# Exploring a minibinder's interface with a ComEA family protein

The target is a ComEA family DNA-binding protein from Cellvibrionales.

Target sequence: MGLMVMCFGALPMTSFAETPVNINLATAESLAEALEGVGLAKATRIIEYREAYGPFEQIEELASVQGIGQATIDKNRDVIRLQ

Starting minibinder: SEEVEQARRLLLRQLRVIRPFLEPEPTAEEVEGFVEPLRNILSIVERYVPGNPRMERVKELYVELIRAIGDNPENVDYEEAERLREEIRRLLEQ

All structures and outcomes here are computed predictions, plausible but not checked by experiment.

## 1. Q6Y/L10K/V17P

Predicted affinity decreases sharply from the starting baseline. In the binder's first helix, Gln6 hydrogen-bonds through its backbone to target Gln58, Leu10 rests on target Glu60 and Glu61, and Val17 meets target Tyr49 and Tyr53. The variant has no reliable placement. Proline may disrupt the helix, though its effect is not isolated.

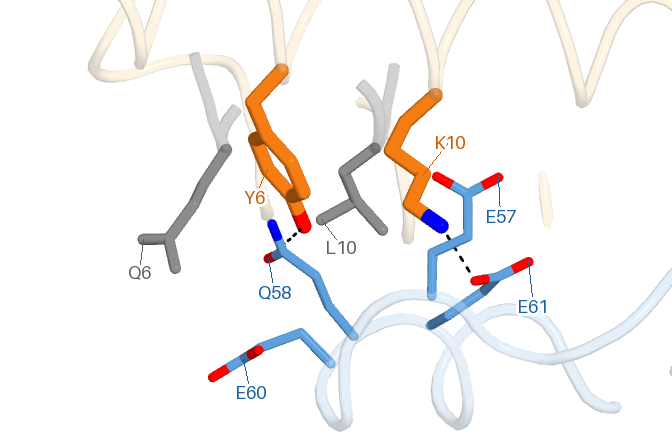
L10K and Q6Y near target Glu57, Gln58, Glu60 and Glu61, with old side chains gray, new ones orange and target residues blue. Only one of the repeated predictions is pictured each time, with dashes for its possible hydrogen bonds; the text follows the consensus of the predictions, so the two can differ.

## 2. L10Y

This change alone is predicted to diminish binding greatly. Leucine's contacts with target Glu60 and Glu61 give way to an uncertain docking, suggesting that an aromatic ring fits poorly here.

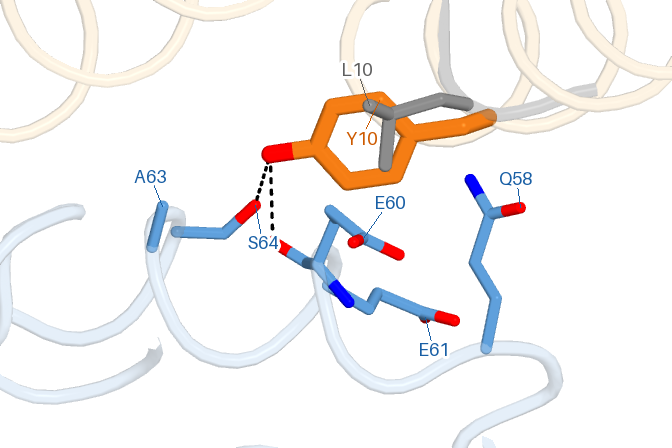
L10Y beside target Gln58, Glu60 and Glu61.

## 3. R9Q/N40F/I44R

The variant is a much poorer predicted binder. Binder Arg9 only grazes target Gln58, but in the second helix Asn40 hydrogen-bonds to the target's Ile68 backbone and Ile44 lies against target Glu60 and Gln70. Phenylalanine cannot supply that bond, which may help explain why no convincing complex forms.

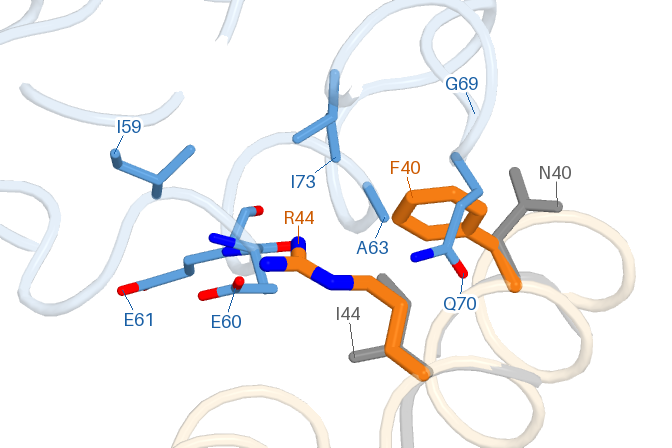
I44R and N40F overlaid on the baseline pose, near target Glu60, Ala63 and Gln70.

## 4. R16S/V17Y/G33R

Predicted binding is reduced, and the binder's position becomes uncertain. Its Arg16 and Gly33 have little target contact to lose. Replacing Val17 with tyrosine might crowd target Tyr49 and Tyr53, but any of the changes could contribute.

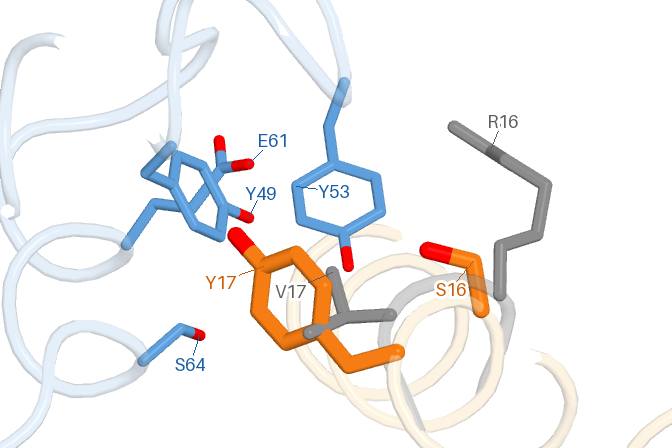
V17Y and R16S superimposed on the baseline pose, near target Tyr49 and Tyr53.

## 5. N40E/S43Y/I44M

Predicted affinity decreases steeply, with no trustworthy arrangement of the chains. Binder Ser43 only brushes target Gln70, whereas Asn40 and Ile44 make substantial contacts. Glutamate lacks asparagine's hydrogen-bond donor and brings negative charge toward target Glu60, both possible liabilities.

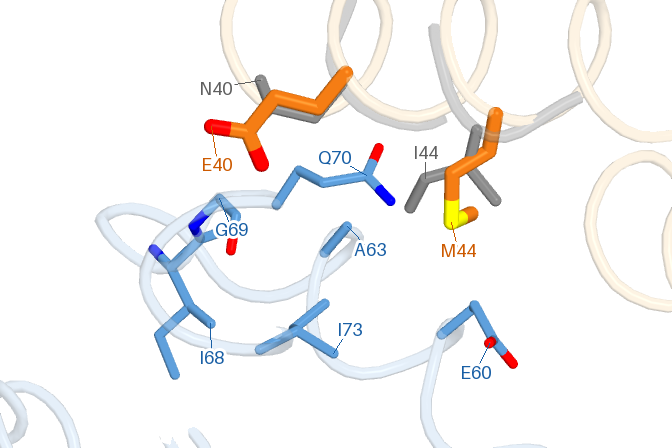
I44M and N40E laid onto the baseline pose, near target Glu60, Ile68 and Gln70.

## 6. R13Y/V17W/I41L

These changes are predicted to diminish binding severely. Binder Arg13 forms salt bridges with target Glu57 and Glu61 and hydrogen-bonds to the backbone of target Tyr53, Gly54 and Pro55, a network tyrosine cannot reproduce. Val17's contacts with the target tyrosines and Ile41's with target Ala63 are also at stake, and the model finds no dependable fit.

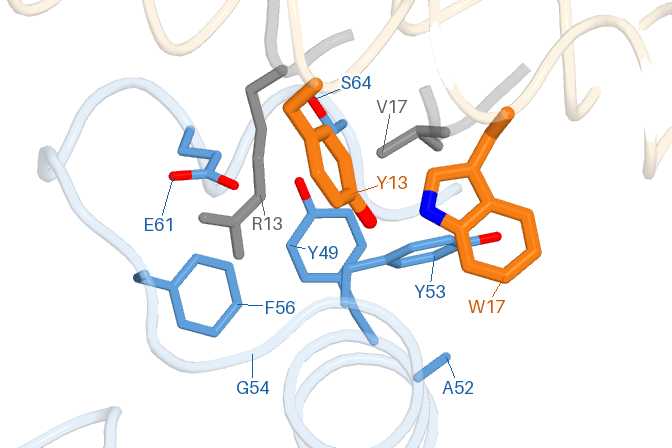
R13Y and V17W overlaid on the baseline pose, near target Tyr49, Tyr53 and Glu61.

## 7. E36N

The result is a poorer predicted binder, without a well-defined docking. Glu36, in the binder's second helix, only skims target Gln66 and Gly67, so its contacts do not explain the decline.

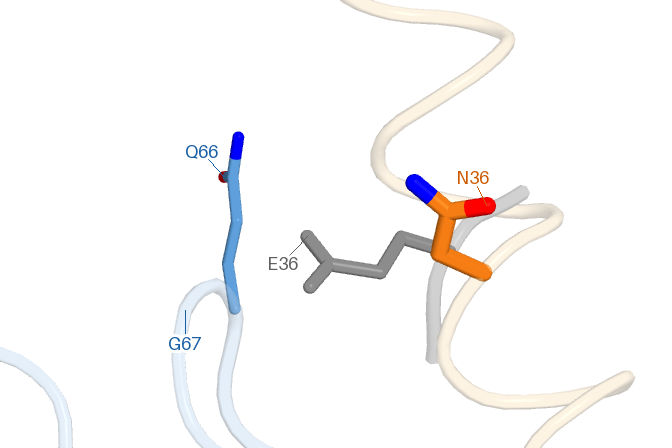
E36N next to target Gln66 and Gly67.

## 8. Q6F/P20A

Predicted affinity increases greatly, and this variant becomes the baseline. Binder Phe6 trades glutamine's backbone hydrogen bond for packing against target Gln58 and Glu60. Ala20 settles against target Tyr53, which proline only grazed. Binder Leu10 also gains a backbone hydrogen bond to target Gln58, and binder Pro37 reaches target Gln66.

A ring can cover the carbon stems of polar side chains, and alanine suits a helix better than proline. Either or both could account for the gain.

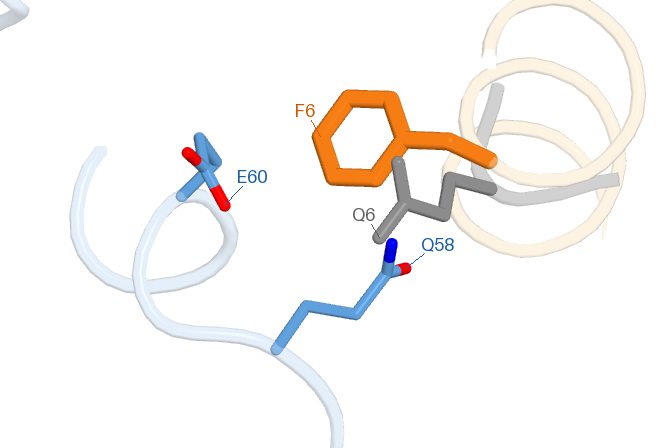
Q6F beside target Gln58 and Glu60.

## 9. Y48R

Predicted binding is improved, so the change is carried forward. In the binder's second helix, tyrosine's hydrogen bond to target Glu60 becomes a salt bridge. The charge pairing plausibly helps, despite the like charge of nearby target Arg77.

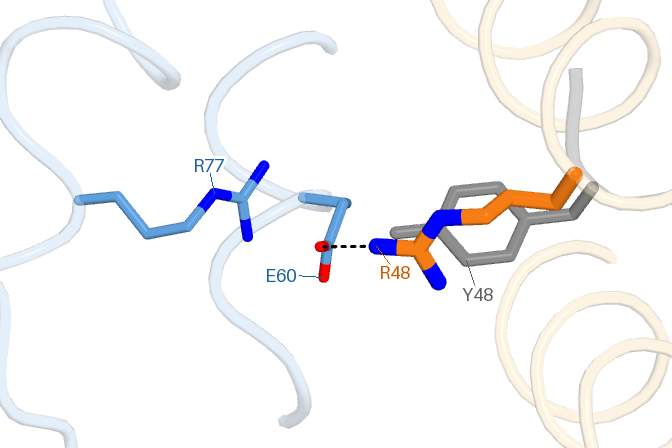
Y48R with target Glu60 and Arg77.

## 10. I44T

Predicted affinity decreases, and the baseline keeps isoleucine. Binder Thr44 still contacts target Glu60 but hydrogen-bonds to target Gln70 instead of packing against it. The new bond apparently does not repay the lost nonpolar surface.

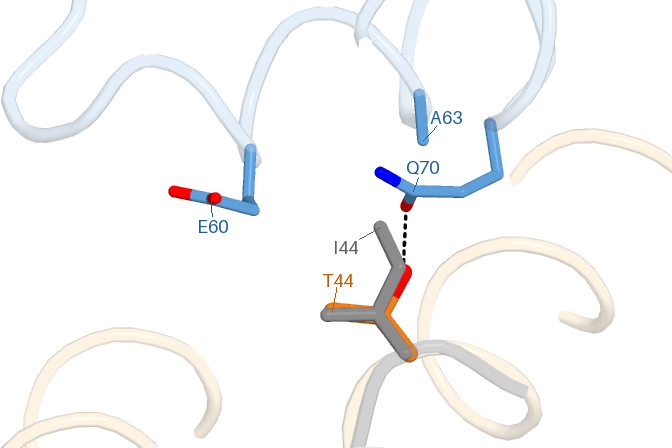
I44T near target Glu60, Ala63 and Gln70.

## 11. P24K/P37G/D71E

Together, these changes are predicted to boost binding, and all join the baseline. Binder Lys24 brushes target Ala52, where proline had no lasting contact. Gly37 gives up proline's packing on target Ser64 and Gln66, only skimming target Ala63 and Ser64. Position 71, in the binder's third helix, stays off the interface.

The new contacts arise elsewhere: binder Arg9 and Arg13 pack against target Gln58 and Tyr53, respectively, and binder Gln14 hydrogen-bonds to target Tyr49. Removing prolines may let the helices settle, though no change is tested alone.

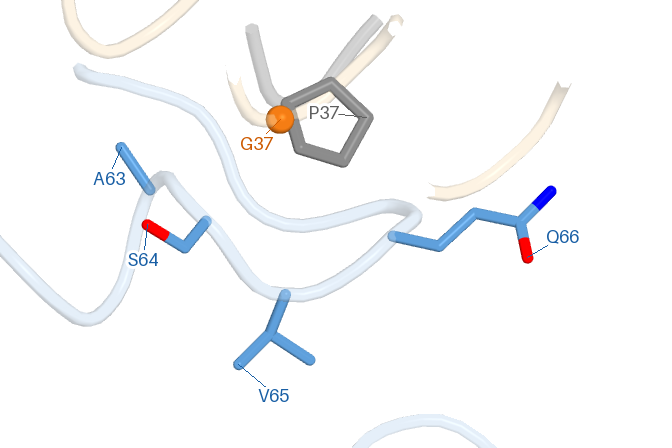
P37G near target Ala63, Ser64 and Gln66.

## 12. F21L/E30D/R48E

This variant is a poorer predicted binder than the new baseline. Binder Leu21 meets target Tyr53 as phenylalanine did, and position 30 remains out of contact. However, binder Glu48 loses the salt bridge to target Glu60 and may repel it, while binder Arg13 stops packing against target Tyr53.

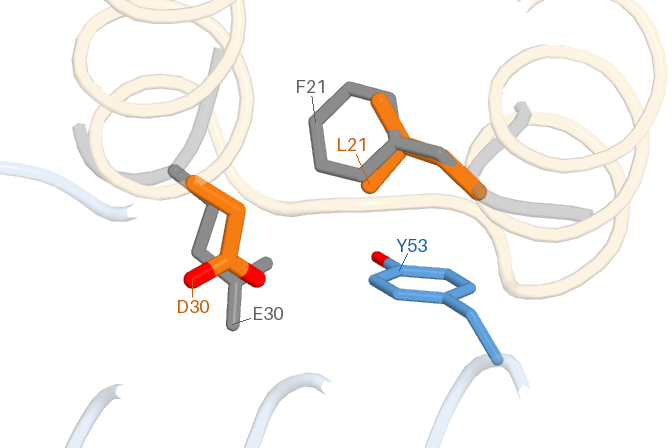
F21L and E30D, shown with target Tyr53.

## 13. V17A/R48Y

Predicted binding is reduced. Binder Ala17 retains target Tyr53 but no longer reaches target Tyr49, and Tyr48 returns to a hydrogen bond with target Glu60, undoing an earlier gain. Binder Phe34 picks up packing on target Tyr53 as binder Arg13 loses it. Alanine's own cost is therefore unclear.

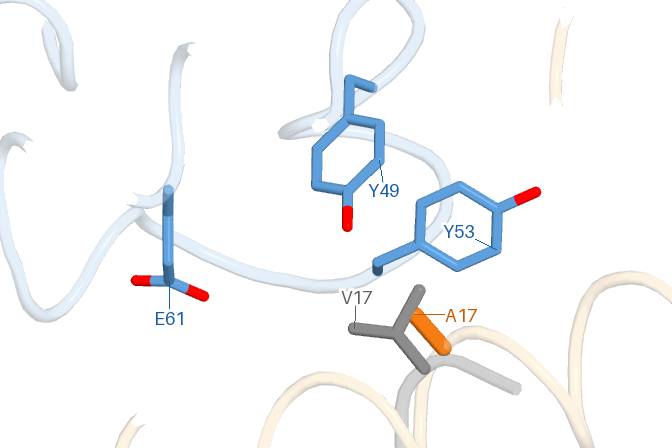
V17A near target Tyr49, Tyr53 and Glu61.

## 14. R48W

Predicted binding is essentially unchanged, and arginine stays. Binder Trp48 makes only glancing contact with target Glu60, while binder Phe6 gains a backbone hydrogen bond to target Gln58. The salt bridge thus seems dispensable, perhaps because small adjustments elsewhere compensate.

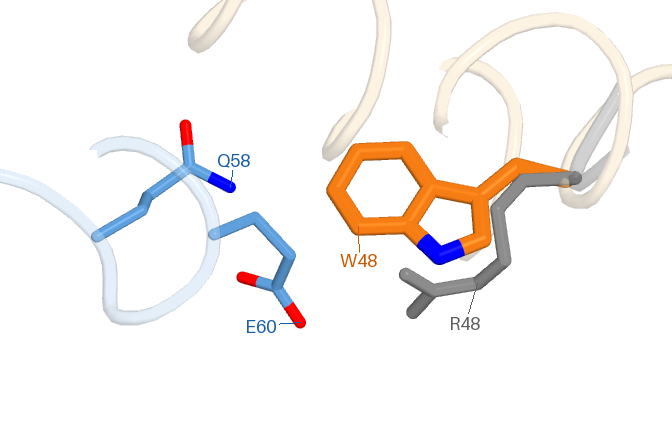
R48W with target Gln58 and Glu60.

## 15. F6M/R13F/G37L

Predicted affinity decreases drastically, and the binder cannot be placed with confidence. It gives up Phe6's ring against target Gln58 and Glu60, and gains bulk at position 37 beside target Ala63 and Ser64. Losing Arg13's salt bridges and hydrogen bonds is a likely contributor, as with R13Y, but neither replacement is isolated.

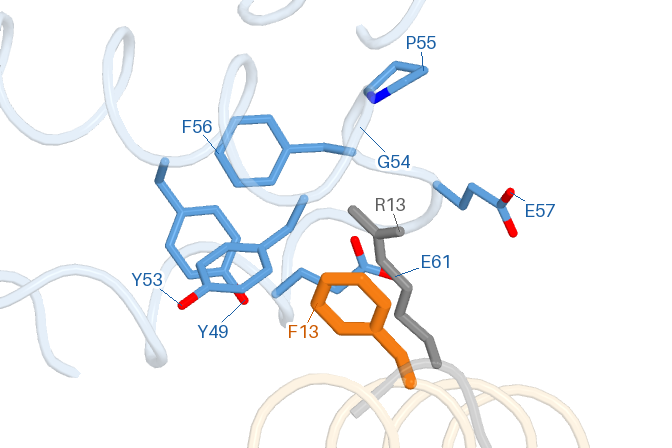
R13F near target Tyr53, Gly54, Pro55, Glu57 and Glu61.

## 16. V17L/R48Q

This pair is predicted to diminish binding strongly. Binder Leu17 keeps valine's contacts with target Tyr49 and Tyr53, but binder Arg13 and Phe21 lose their packing on Tyr53, and binder Gln14 loses its bond to Tyr49. Gln48 also lets go of target Glu60. Since tryptophan is tolerated at 48 without a salt bridge, the longer leucine may be to blame, wedging its neighbors away.

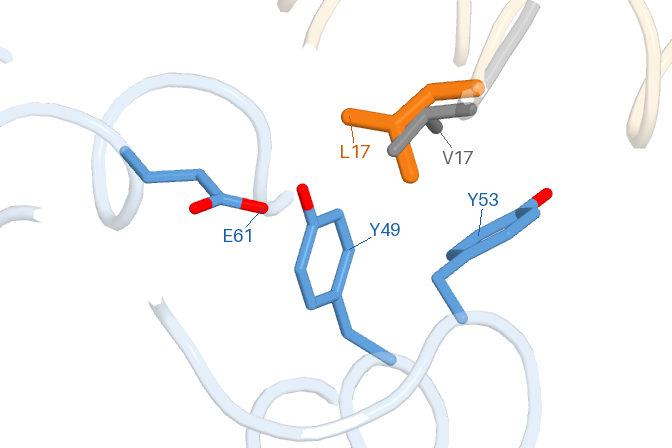
V17L beside target Tyr49, Tyr53 and Glu61.

## 17. E36K/N40Y

Predicted binding is greatly reduced. In the current baseline, binder Glu36 rests on target Gln66 and hydrogen-bonds to the target's Gly67 backbone; lysine does neither. Binder Tyr40 still touches target Ala63 but lacks asparagine's bonds to the backbone of target Ala63 and Ile68. Binder Arg13 and Ile41 also lose packing on target Tyr53 and Ala63, respectively. This target loop seems to need well-placed polar partners.

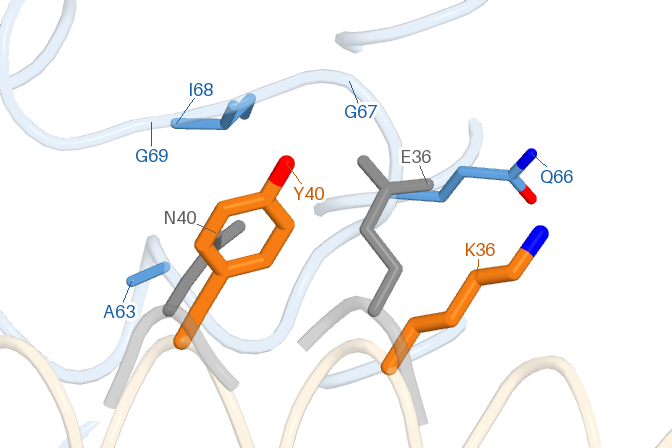
N40Y and E36K near target Ala63, Gln66, Gly67 and Ile68.

## 18. L10H

The variant is a far poorer predicted binder. Leu10 packs on target Glu61 and makes a backbone hydrogen bond to target Gln58; histidine contacts target Glu60 and Glu61 but loses that bond. Binder Arg9 also slips off target Gln58, although binder Ile41 gains target Ser64. As with tyrosine, a rigid, polar ring seems ill-suited here.

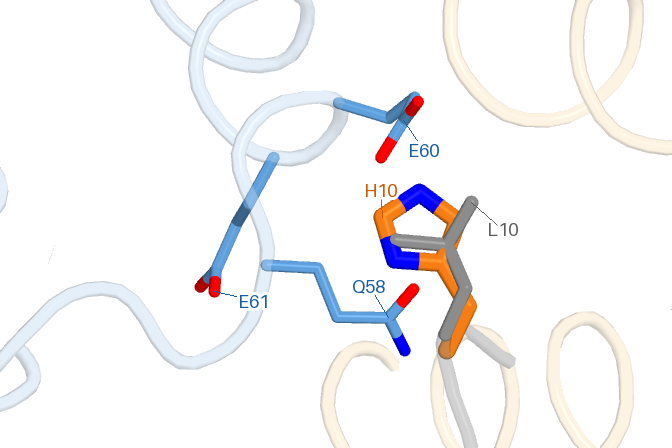
L10H near target Gln58, Glu60 and Glu61.

## The final design

Variant 11 is the best overall, carrying Q6F/P20A/P24K/P37G/Y48R/D71E. It is a much better predicted binder than the start, with a confidently modelled interface.

Final sequence: SEEVEFARRLLLRQLRVIRAFLEKEPTAEEVEGFVEGLRNILSIVERRVPGNPRMERVKELYVELIRAIGENPENVDYEEAERLREEIRRLLEQ

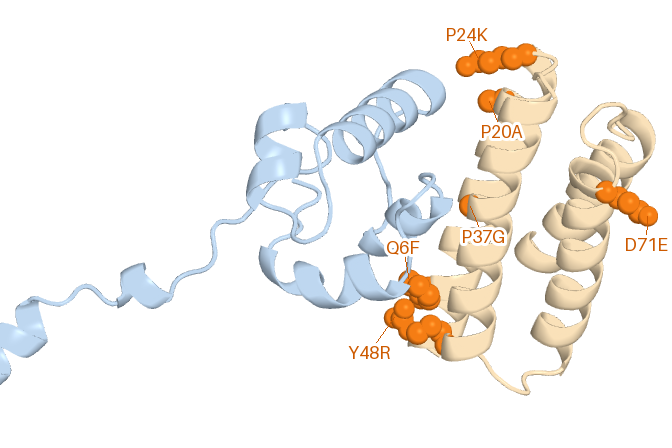
The final complex, with the target pale blue, the binder pale orange and side chains that differ from the start as orange spheres.

## What this target wants

On the binder's first helix, the predictions favor arginine at 13, pairing with target Glu57 and Glu61 and the backbone of target residues 53–55. Nonpolar packing surrounds it: Phe6 against target Gln58 and Glu60, Leu10 against target Glu61, and Val17, Ala20 and Phe21 around target Tyr53. Binder Gln14 adds hydrogen bonds to target Tyr49 and Ser64.

On the second helix, they favor Glu36 and Asn40 for bonding to the target's backbone, and isoleucines at 41 and 44 for packing against target Ala63, Glu60 and Gln70. Position 48 accepts arginine or tryptophan about equally.

Single changes argue against tyrosine or histidine at binder position 10, asparagine at 36 and threonine at 44. Combined changes suggest, less firmly, avoiding prolines in the contacting helices, aromatics at 13 or 40, anything larger than valine at 17, and negative charge facing target Glu60.